# Substitutions in a nanobody designed against an anti-sigma factor antagonist

The target is an anti-sigma factor antagonist, or possibly one domain of it: MAEQPAPREQLTATVTVHATVAHLHLSGELDMDTVPDVEAAVRTAFLGHPRIIIIEASALSFCDCAGLGALLRASRRITDTGGVFHLENPSPRLVRLAALTGTSAALGLAAPLSPPRQEPRVDAPAIGAGR

The starting binder is a nanobody: QVQLQESGGGLVQAGGSLRLSCAVSGITIRKNGFYWYRQAPGKQRELVAIIFRGGPRYYADSAKGRFTISRDNTKNTVYLQMDNLKPEDTAVYYCNAYRGGDNYWGQGTQVTVSS

Backbone model:
Amino acid sequence: MAEQPAPREQLTATVTVHATVAHLHLSGELDMDTVPDVEAAVRTAFLGHPRIIIIEASALSFCDCAGLGALLRASRRITDTGGVFHLENPSPRLVRLAALTGTSAALGLAAPLSPPRQEPRVDAPAIGAGR
Amino acid sequence: QVQLQESGGGLVQAGGSLRLSCAVSGITIRKNGFYWYRQAPGKQRELVAIIFRGGPRYYADSAKGRFTISRDNTKNTVYLQMDNLKPEDTAVYYCNAYRGGDNYWGQGTQVTVSS
Repeated sequence: MAEQPAPREQLTATVTVHATVAHLHLSGELDMDTVPDVEAAVRTAFLGHPRIIIIEASALSFCDCAGLGALLRASRRITDTGGVFHLENPSPRLVRLAALTGTSAALGLAAPLSPPRQEPRVDAPAIGAGR
Repeated sequence: QVQLQESGGGLVQAGGSLRLSCAVSGITIRKNGFYWYRQAPGKQRELVAIIFRGGPRYYADSAKGRFTISRDNTKNTVYLQMDNLKPEDTAVYYCNAYRGGDNYWGQGTQVTVSS
């Protein structure tokens, strides 16, 4: 019975916009069957011409490679405009999937050692002093 | 019951500096991202700066190079250091958190920059 429609609450994607910040709160399972729901939410977010897309993933219980692809397309779309993509509270499984597929940086999940960036000063404690 | 309370606003001459504070209760600030917005009279609210949960920071173009967002986990407080202030920075400044699909706002603090 693979052709049955997905249950109504398999994925919920809620868009909230304040100024240039668009939050997409994802709840449920993101896979081939629910990718269209996420892509519709992304299109809605882009109506506001955001500078930042933030995906809140704390309630995202499942994400496969099709779902990852949808997140990557959203990331590419905002970064192509000079904006920023950020993924908040991804599950450990999603983090591992991104690492296995080499896509962590595109999702904003990895801060690997790279050339110095133009970031503000970080207020970190003097860690070496306590060794 | 997340609560945010801004302070540190006031009147300052152009070129001066102010540090805004956002006292946070109901959540540990290390585990959440925080936002500063501002709204000038007759204008729409605009983003100023973000500090994400993991530490990365974002600044609107109008704030880059002049403003710094930071936090002090021991005081559970988020800060906005504003340097080289200009009259166009005059606005009510709001601290904001997004958590679990909900937005939480402080009451705002007025910043007025005289020429």

Residues are numbered sequentially along each chain, so nanobody positions do not follow a standard antibody scheme. All structures and binding effects here are model predictions, and experiments might show something different.

The site lies across the target's strands and their adjoining loops. At one side, the binder's framework residues Y37 and W105 rest against target H18, to which N103 of CDR3 makes a hydrogen bond. Binder Y37 also meets target A19, and binder L47 covers target V21. In the middle, Y35 of CDR1 hydrogen-bonds to target H23 and lies against target I54, while Y98 of CDR3 contacts target H23 and E56. CDR2 sets I50, F52 and Y58 against a largely hydrophobic patch formed by target I52, I54, V84 and H86, and its R53 hydrogen-bonds to target N89.

Each trial makes a substitution in the running best, which at first is the starting design.

## Trial 1: G101Q

For G101Q, the predicted call is worse. Binder G101, in CDR3, only grazes target H25. Glutamine lies against that histidine and hydrogen-bonds to target T14, but the binder shifts and its Y98 loses contact with target E56. The new contacts may not repay that disturbance, so glycine stays.

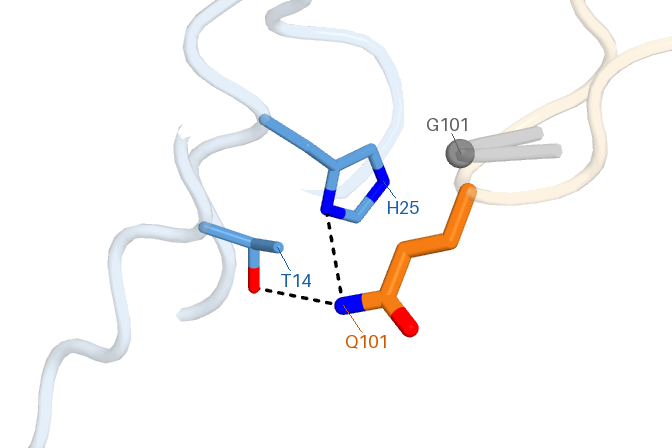
G101Q is shown beside target T14 and H25, with the old side chain in gray, the new one in orange and target residues in blue. Each close-up shows one of several predicted models, with close polar atoms joined by dashes; the text follows the consensus of the predictions, so the two can differ.

## Trial 2: Y98S

Given Y98S, the model would expect greatly diminished binding. The tyrosine, in CDR3, lies against target H23 and E56, whereas the serine variant has no reliably predicted placement on the target. Serine keeps a hydroxyl but probably cannot span the space the ring fills. Y98 is retained.

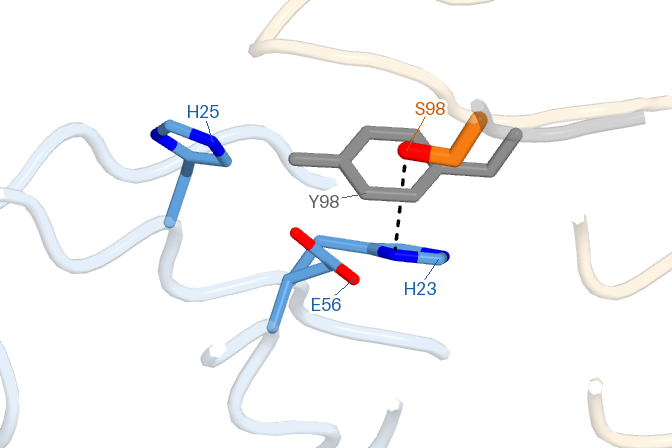
Y98S is shown with target H23, H25 and E56.

## Trial 3: R57D

With R57D, the predicted affinity of the binder for the target falls sharply. Binder R57, in CDR2, merely brushes target P120, yet with aspartate the model cannot settle on a binding arrangement. So faint a contact does not explain the loss, though the charge reversal or an effect on the loop's shape might. Arginine stays.

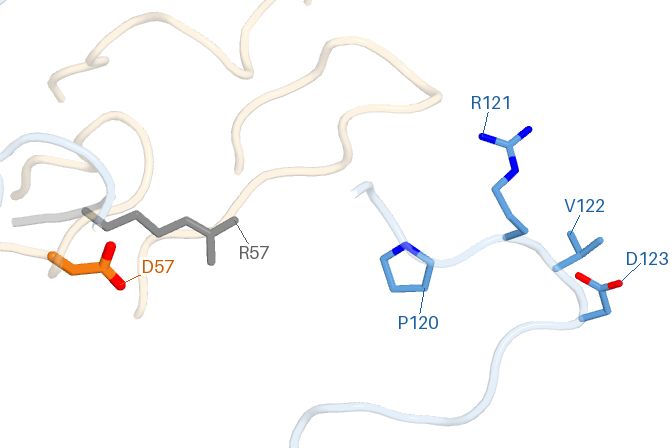
R57D is shown with target P120, R121, V122 and D123.

## Trial 4: Y98T

What Y98T does to predicted binding is weaken it greatly. The ring that meets target H23 and E56 is again removed, and the complex again becomes uncertain. Threonine's extra methyl group offers no rescue relative to serine, suggesting that this position needs more reach and surface than a small polar residue provides. Y98 remains.

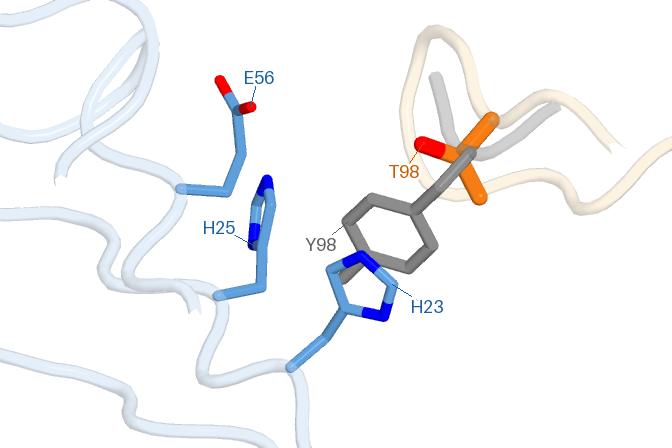
Y98T, laid onto the earlier design's pose, is shown with target H23, H25 and E56.

## Trial 5: F52Y

In terms of predicted binding, F52Y is a large step backward from the running best. Binder F52, in CDR2, nestles against target I54 and H86, and the tyrosine variant yields no dependable model of the complex. The only addition is a hydroxyl, which may lack either room or a hydrogen-bonding partner here. Phenylalanine is kept.

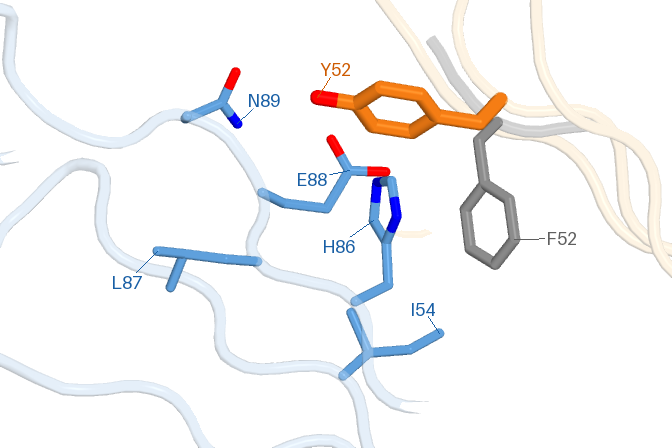
F52Y, laid onto the earlier design's pose, is shown with target I54, H86, L87, E88 and N89.

## Trial 6: Y59W

For Y59W, the predicted call is no real difference. Binder Y59, in CDR2, has no consistent contact with the target. The larger tryptophan reaches target P115, and the binder shifts. Aromatic rings often sit well against proline, but this contact brings no clear benefit, and the substitution is not carried forward.

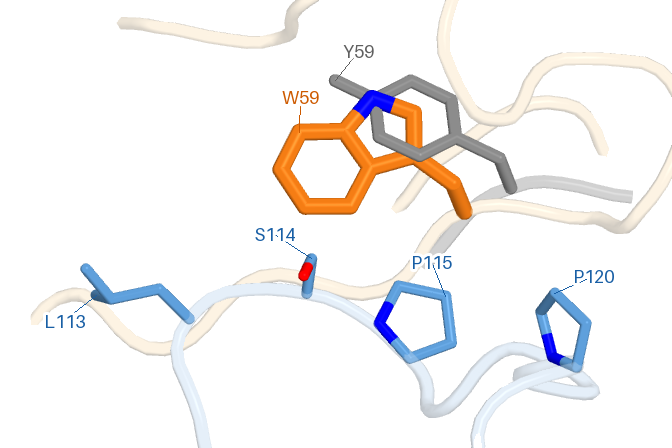
Y59W is shown with target L113, S114, P115 and P120.

## Trial 7: Y59R

Given Y59R, the model would expect much poorer binding. The tyrosine has no stable target contact to lose, yet the arginine variant cannot be placed with confidence, so the contacts leave this unexplained. Since tryptophan is tolerated, an aromatic ring here may support the nanobody's own structure. Y59 stays.

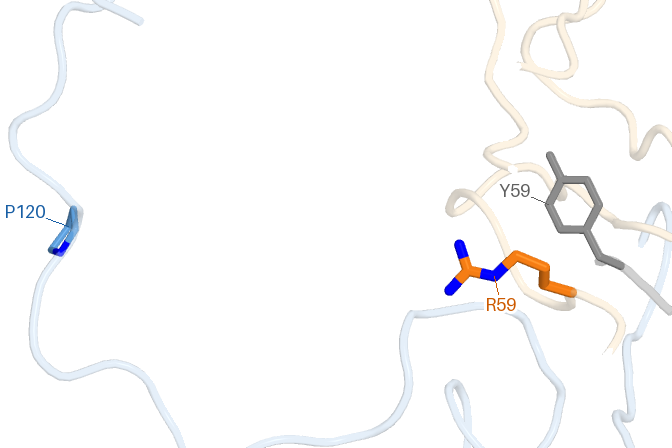
Y59R is shown with target P120.

## Trial 8: I50L

With I50L, the predicted affinity falls. Binder I50, in CDR2, sits snugly against target I52, which leucine only skims. The binder shifts and its N103 gains close contact with target H18, without making up the difference. Leucine is equally large but branches farther from the backbone, so shape appears to matter. Isoleucine is retained.

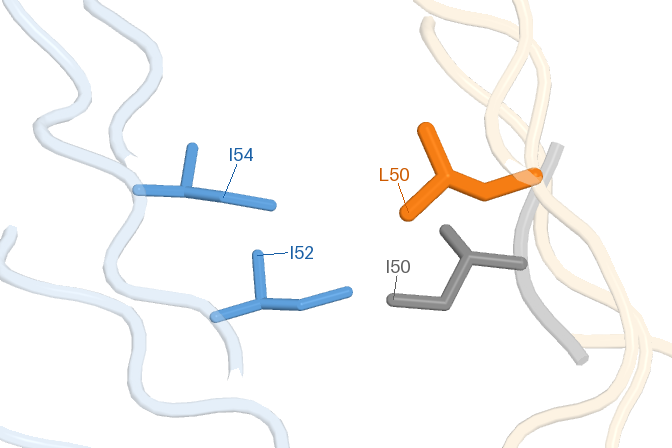
I50L is shown with target I52 and I54.

## Trial 9: R53D

What R53D does to predicted binding is strengthen it. In CDR2, arginine's hydrogen bond to target N89 gives way to one from aspartate to target H86. The binder shifts, and the backbone of its G33 gains a hydrogen bond to target E88.

The aspartate also lies against target E88, bringing two negative charges close together, which would ordinarily be unfavorable. The new hydrogen bonds, perhaps made possible by the shorter side chain, seem to outweigh that cost. R53D enters the running best.

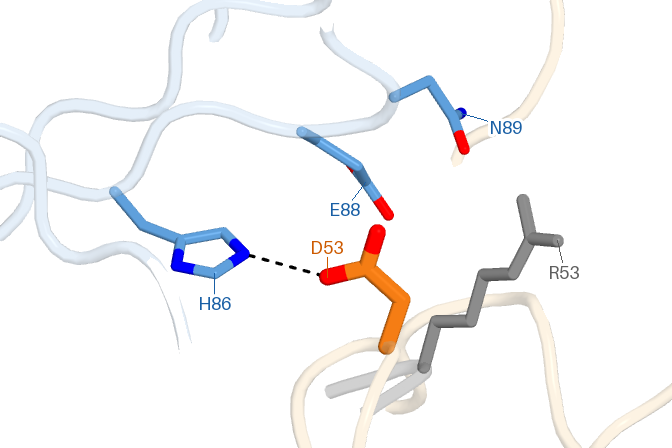
R53D is shown with target H86, E88 and N89.

## Trial 10: F52Y

In terms of predicted binding, F52Y is a large step backward from the running best, which now carries D53. Phenylalanine still rests on target I54 and H86, and tyrosine again leaves the binder's position unresolved. The same result beside either R53 or D53 supports the idea that the hydroxyl itself is unwelcome. F52 stays.

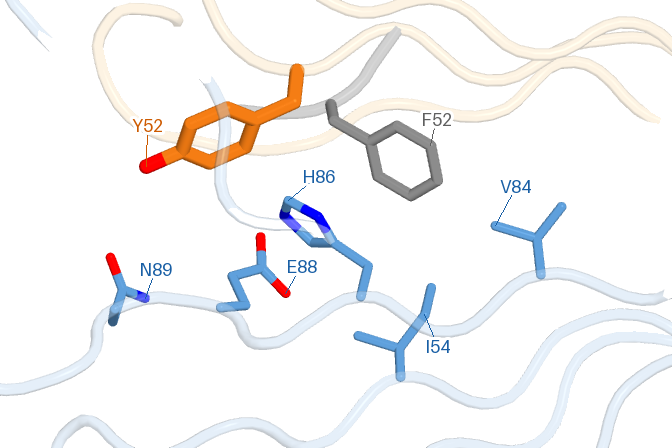
F52Y, laid onto the earlier design's pose, is shown with target I54, V84, H86, E88 and N89.

## Trial 11: D53Y

For D53Y, the predicted call is worse. Tyrosine removes the like-charge pairing with target E88, lies against target N89 and P90, and makes backbone hydrogen bonds with target H86 and E88. However, aspartate's side-chain bond to target H86 is gone. Aspartate outperforms both arginine and tyrosine, suggesting that a short hydrogen-bond acceptor suits this spot better than bulk. D53 is kept.

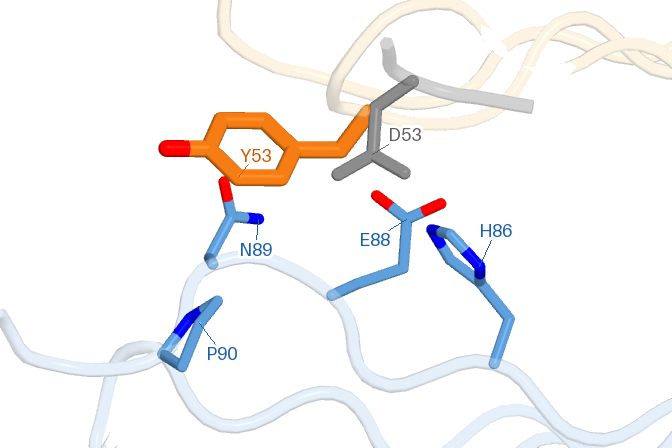
D53Y is shown with target H86, E88, N89 and P90.

## Trial 12: N103H

Given N103H, the model would expect improved binding. In the running best, this CDR3 asparagine hydrogen-bonds to target H18 and lies against it. Histidine bonds to target T16 instead, while contacting both target H18 and H23. Its ring plausibly helps by offering a flat surface to the target's histidines without giving up hydrogen bonding. N103H joins R53D in the running best.

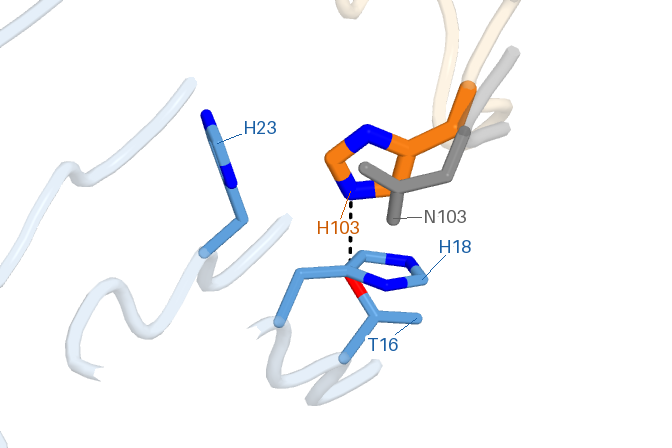
N103H is shown with target T16, H18 and H23.

## Trial 13: I50F

With I50F, the predicted affinity drops steeply. Isoleucine fits against target I52, but phenylalanine leaves the model without a trustworthy arrangement of the two proteins. The ring may be too bulky. Together with the leucine result, this suggests that hydrophobicity alone is not enough here, and I50 remains.

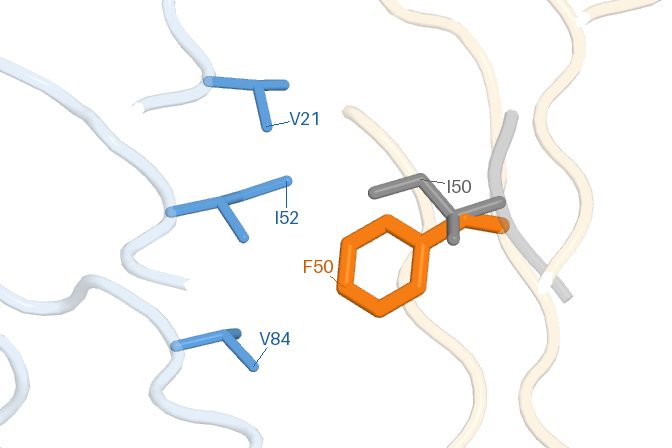
I50F is shown with target V21, I52 and V84.

## Trial 14: K31R

K31R leaves predicted binding about as it is. At this CDR1 position, lysine and arginine both make only glancing contact with target N89. Exchanging one long, positive side chain for another at the rim changes little, and K31 stays.

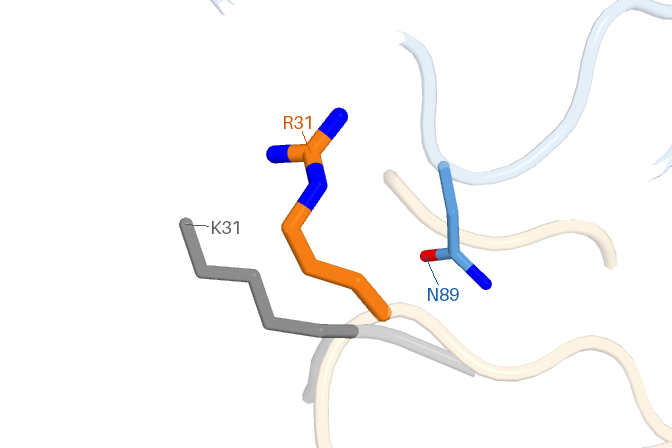
K31R is shown with target N89.

## Trial 15: N32Y

In terms of predicted binding, N32Y falls far behind the running best. Binder N32, in CDR1, is only just in contact with target E88, and the tyrosine variant has no well-defined bound position. That light contact does not account for the result. A large ring might distort the loop or disturb the neighboring bond between binder G33 and target E88. Asparagine is retained.

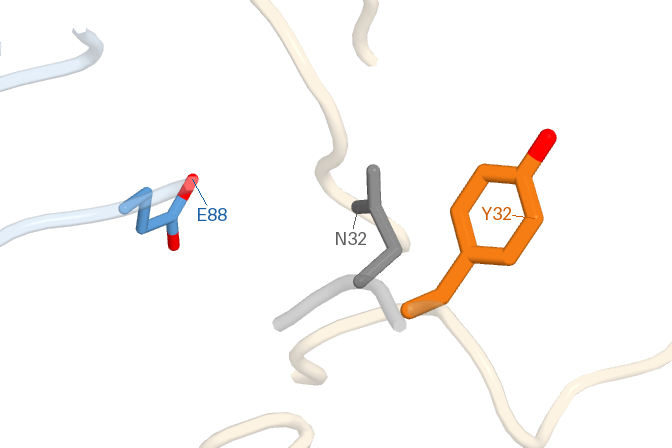
N32Y is shown with target E88.

## Trial 16: G54N

For G54N, the predicted call is better. Binder G54, in CDR2, makes no lasting target contact. Asparagine hydrogen-bonds to the backbone of target G108, and the binder shifts. Asparagine can adopt some of the turn conformations that favor glycine, so it may add this bond at little cost to the loop. G54N is carried forward.

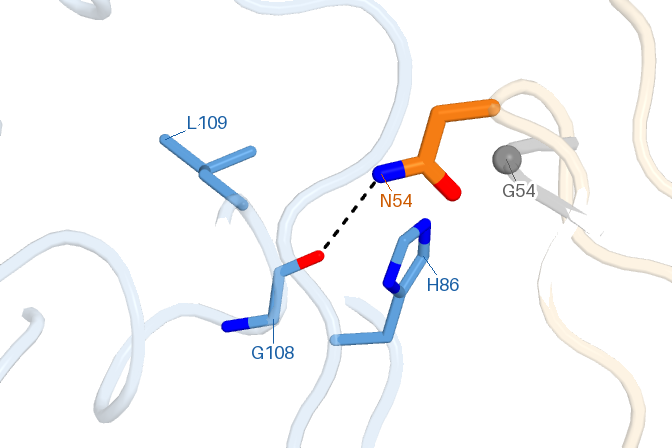
G54N is shown with target H86, G108 and L109.

## The final design

The best design overall carries R53D/G54N/N103H: QVQLQESGGGLVQAGGSLRLSCAVSGITIRKNGFYWYRQAPGKQRELVAIIFDNGPRYYADSAKGRFTISRDNTKNTVYLQMDNLKPEDTAVYYCNAYRGGDHYWGQGTQVTVSS

It is predicted to bind far better than the starting design, with a confidently modelled interface. The original hydrophobic contacts persist. In this complex, binder D53 also hydrogen-bonds to the backbone of target N89, binder P56 rests against target P112, and binder Y98 contacts target H25 as well as H23 and E56.

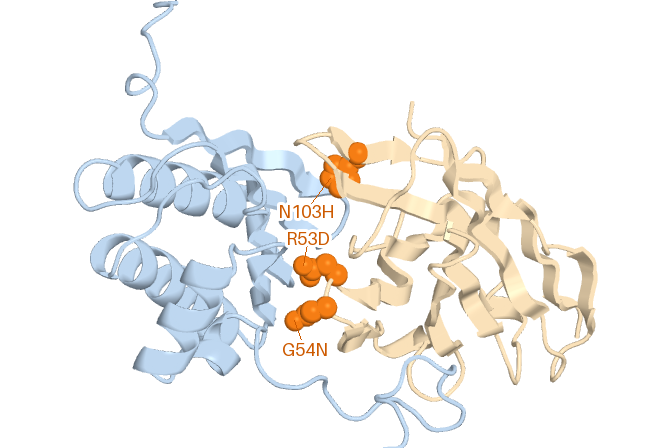
The whole final complex is shown with the target in pale blue, the binder in pale orange and the side chains that differ from the start as orange spheres.

## What this target wants from a binder

The predictions favor a closely fitted hydrophobic center, with isoleucine at binder position 50 against target I52, phenylalanine at 52 against target I54 and H86, and a large ring, here tyrosine, at 98 over target H23, H25 and E56. Binder Y35, Y37, L47, Y58 and W105 also carry the modelled interface, although no trial tests them.

Around that center, the predictions favor compact hydrogen-bonding side chains: aspartate at binder position 53 for target H86, asparagine at 54 for the backbone of target G108, and histidine at 103 for target T16, H18 and H23. Arginine at binder position 31 and tryptophan at 59 are tolerated without clear gain.

The predictions argue against small polar residues at binder position 98, an added hydroxyl at 52, leucine or phenylalanine at 50, and bulky residues at 53. They also disfavor R57D, Y59R, N32Y and G101Q, a reminder that a binder residue with little target contact is not necessarily free to change.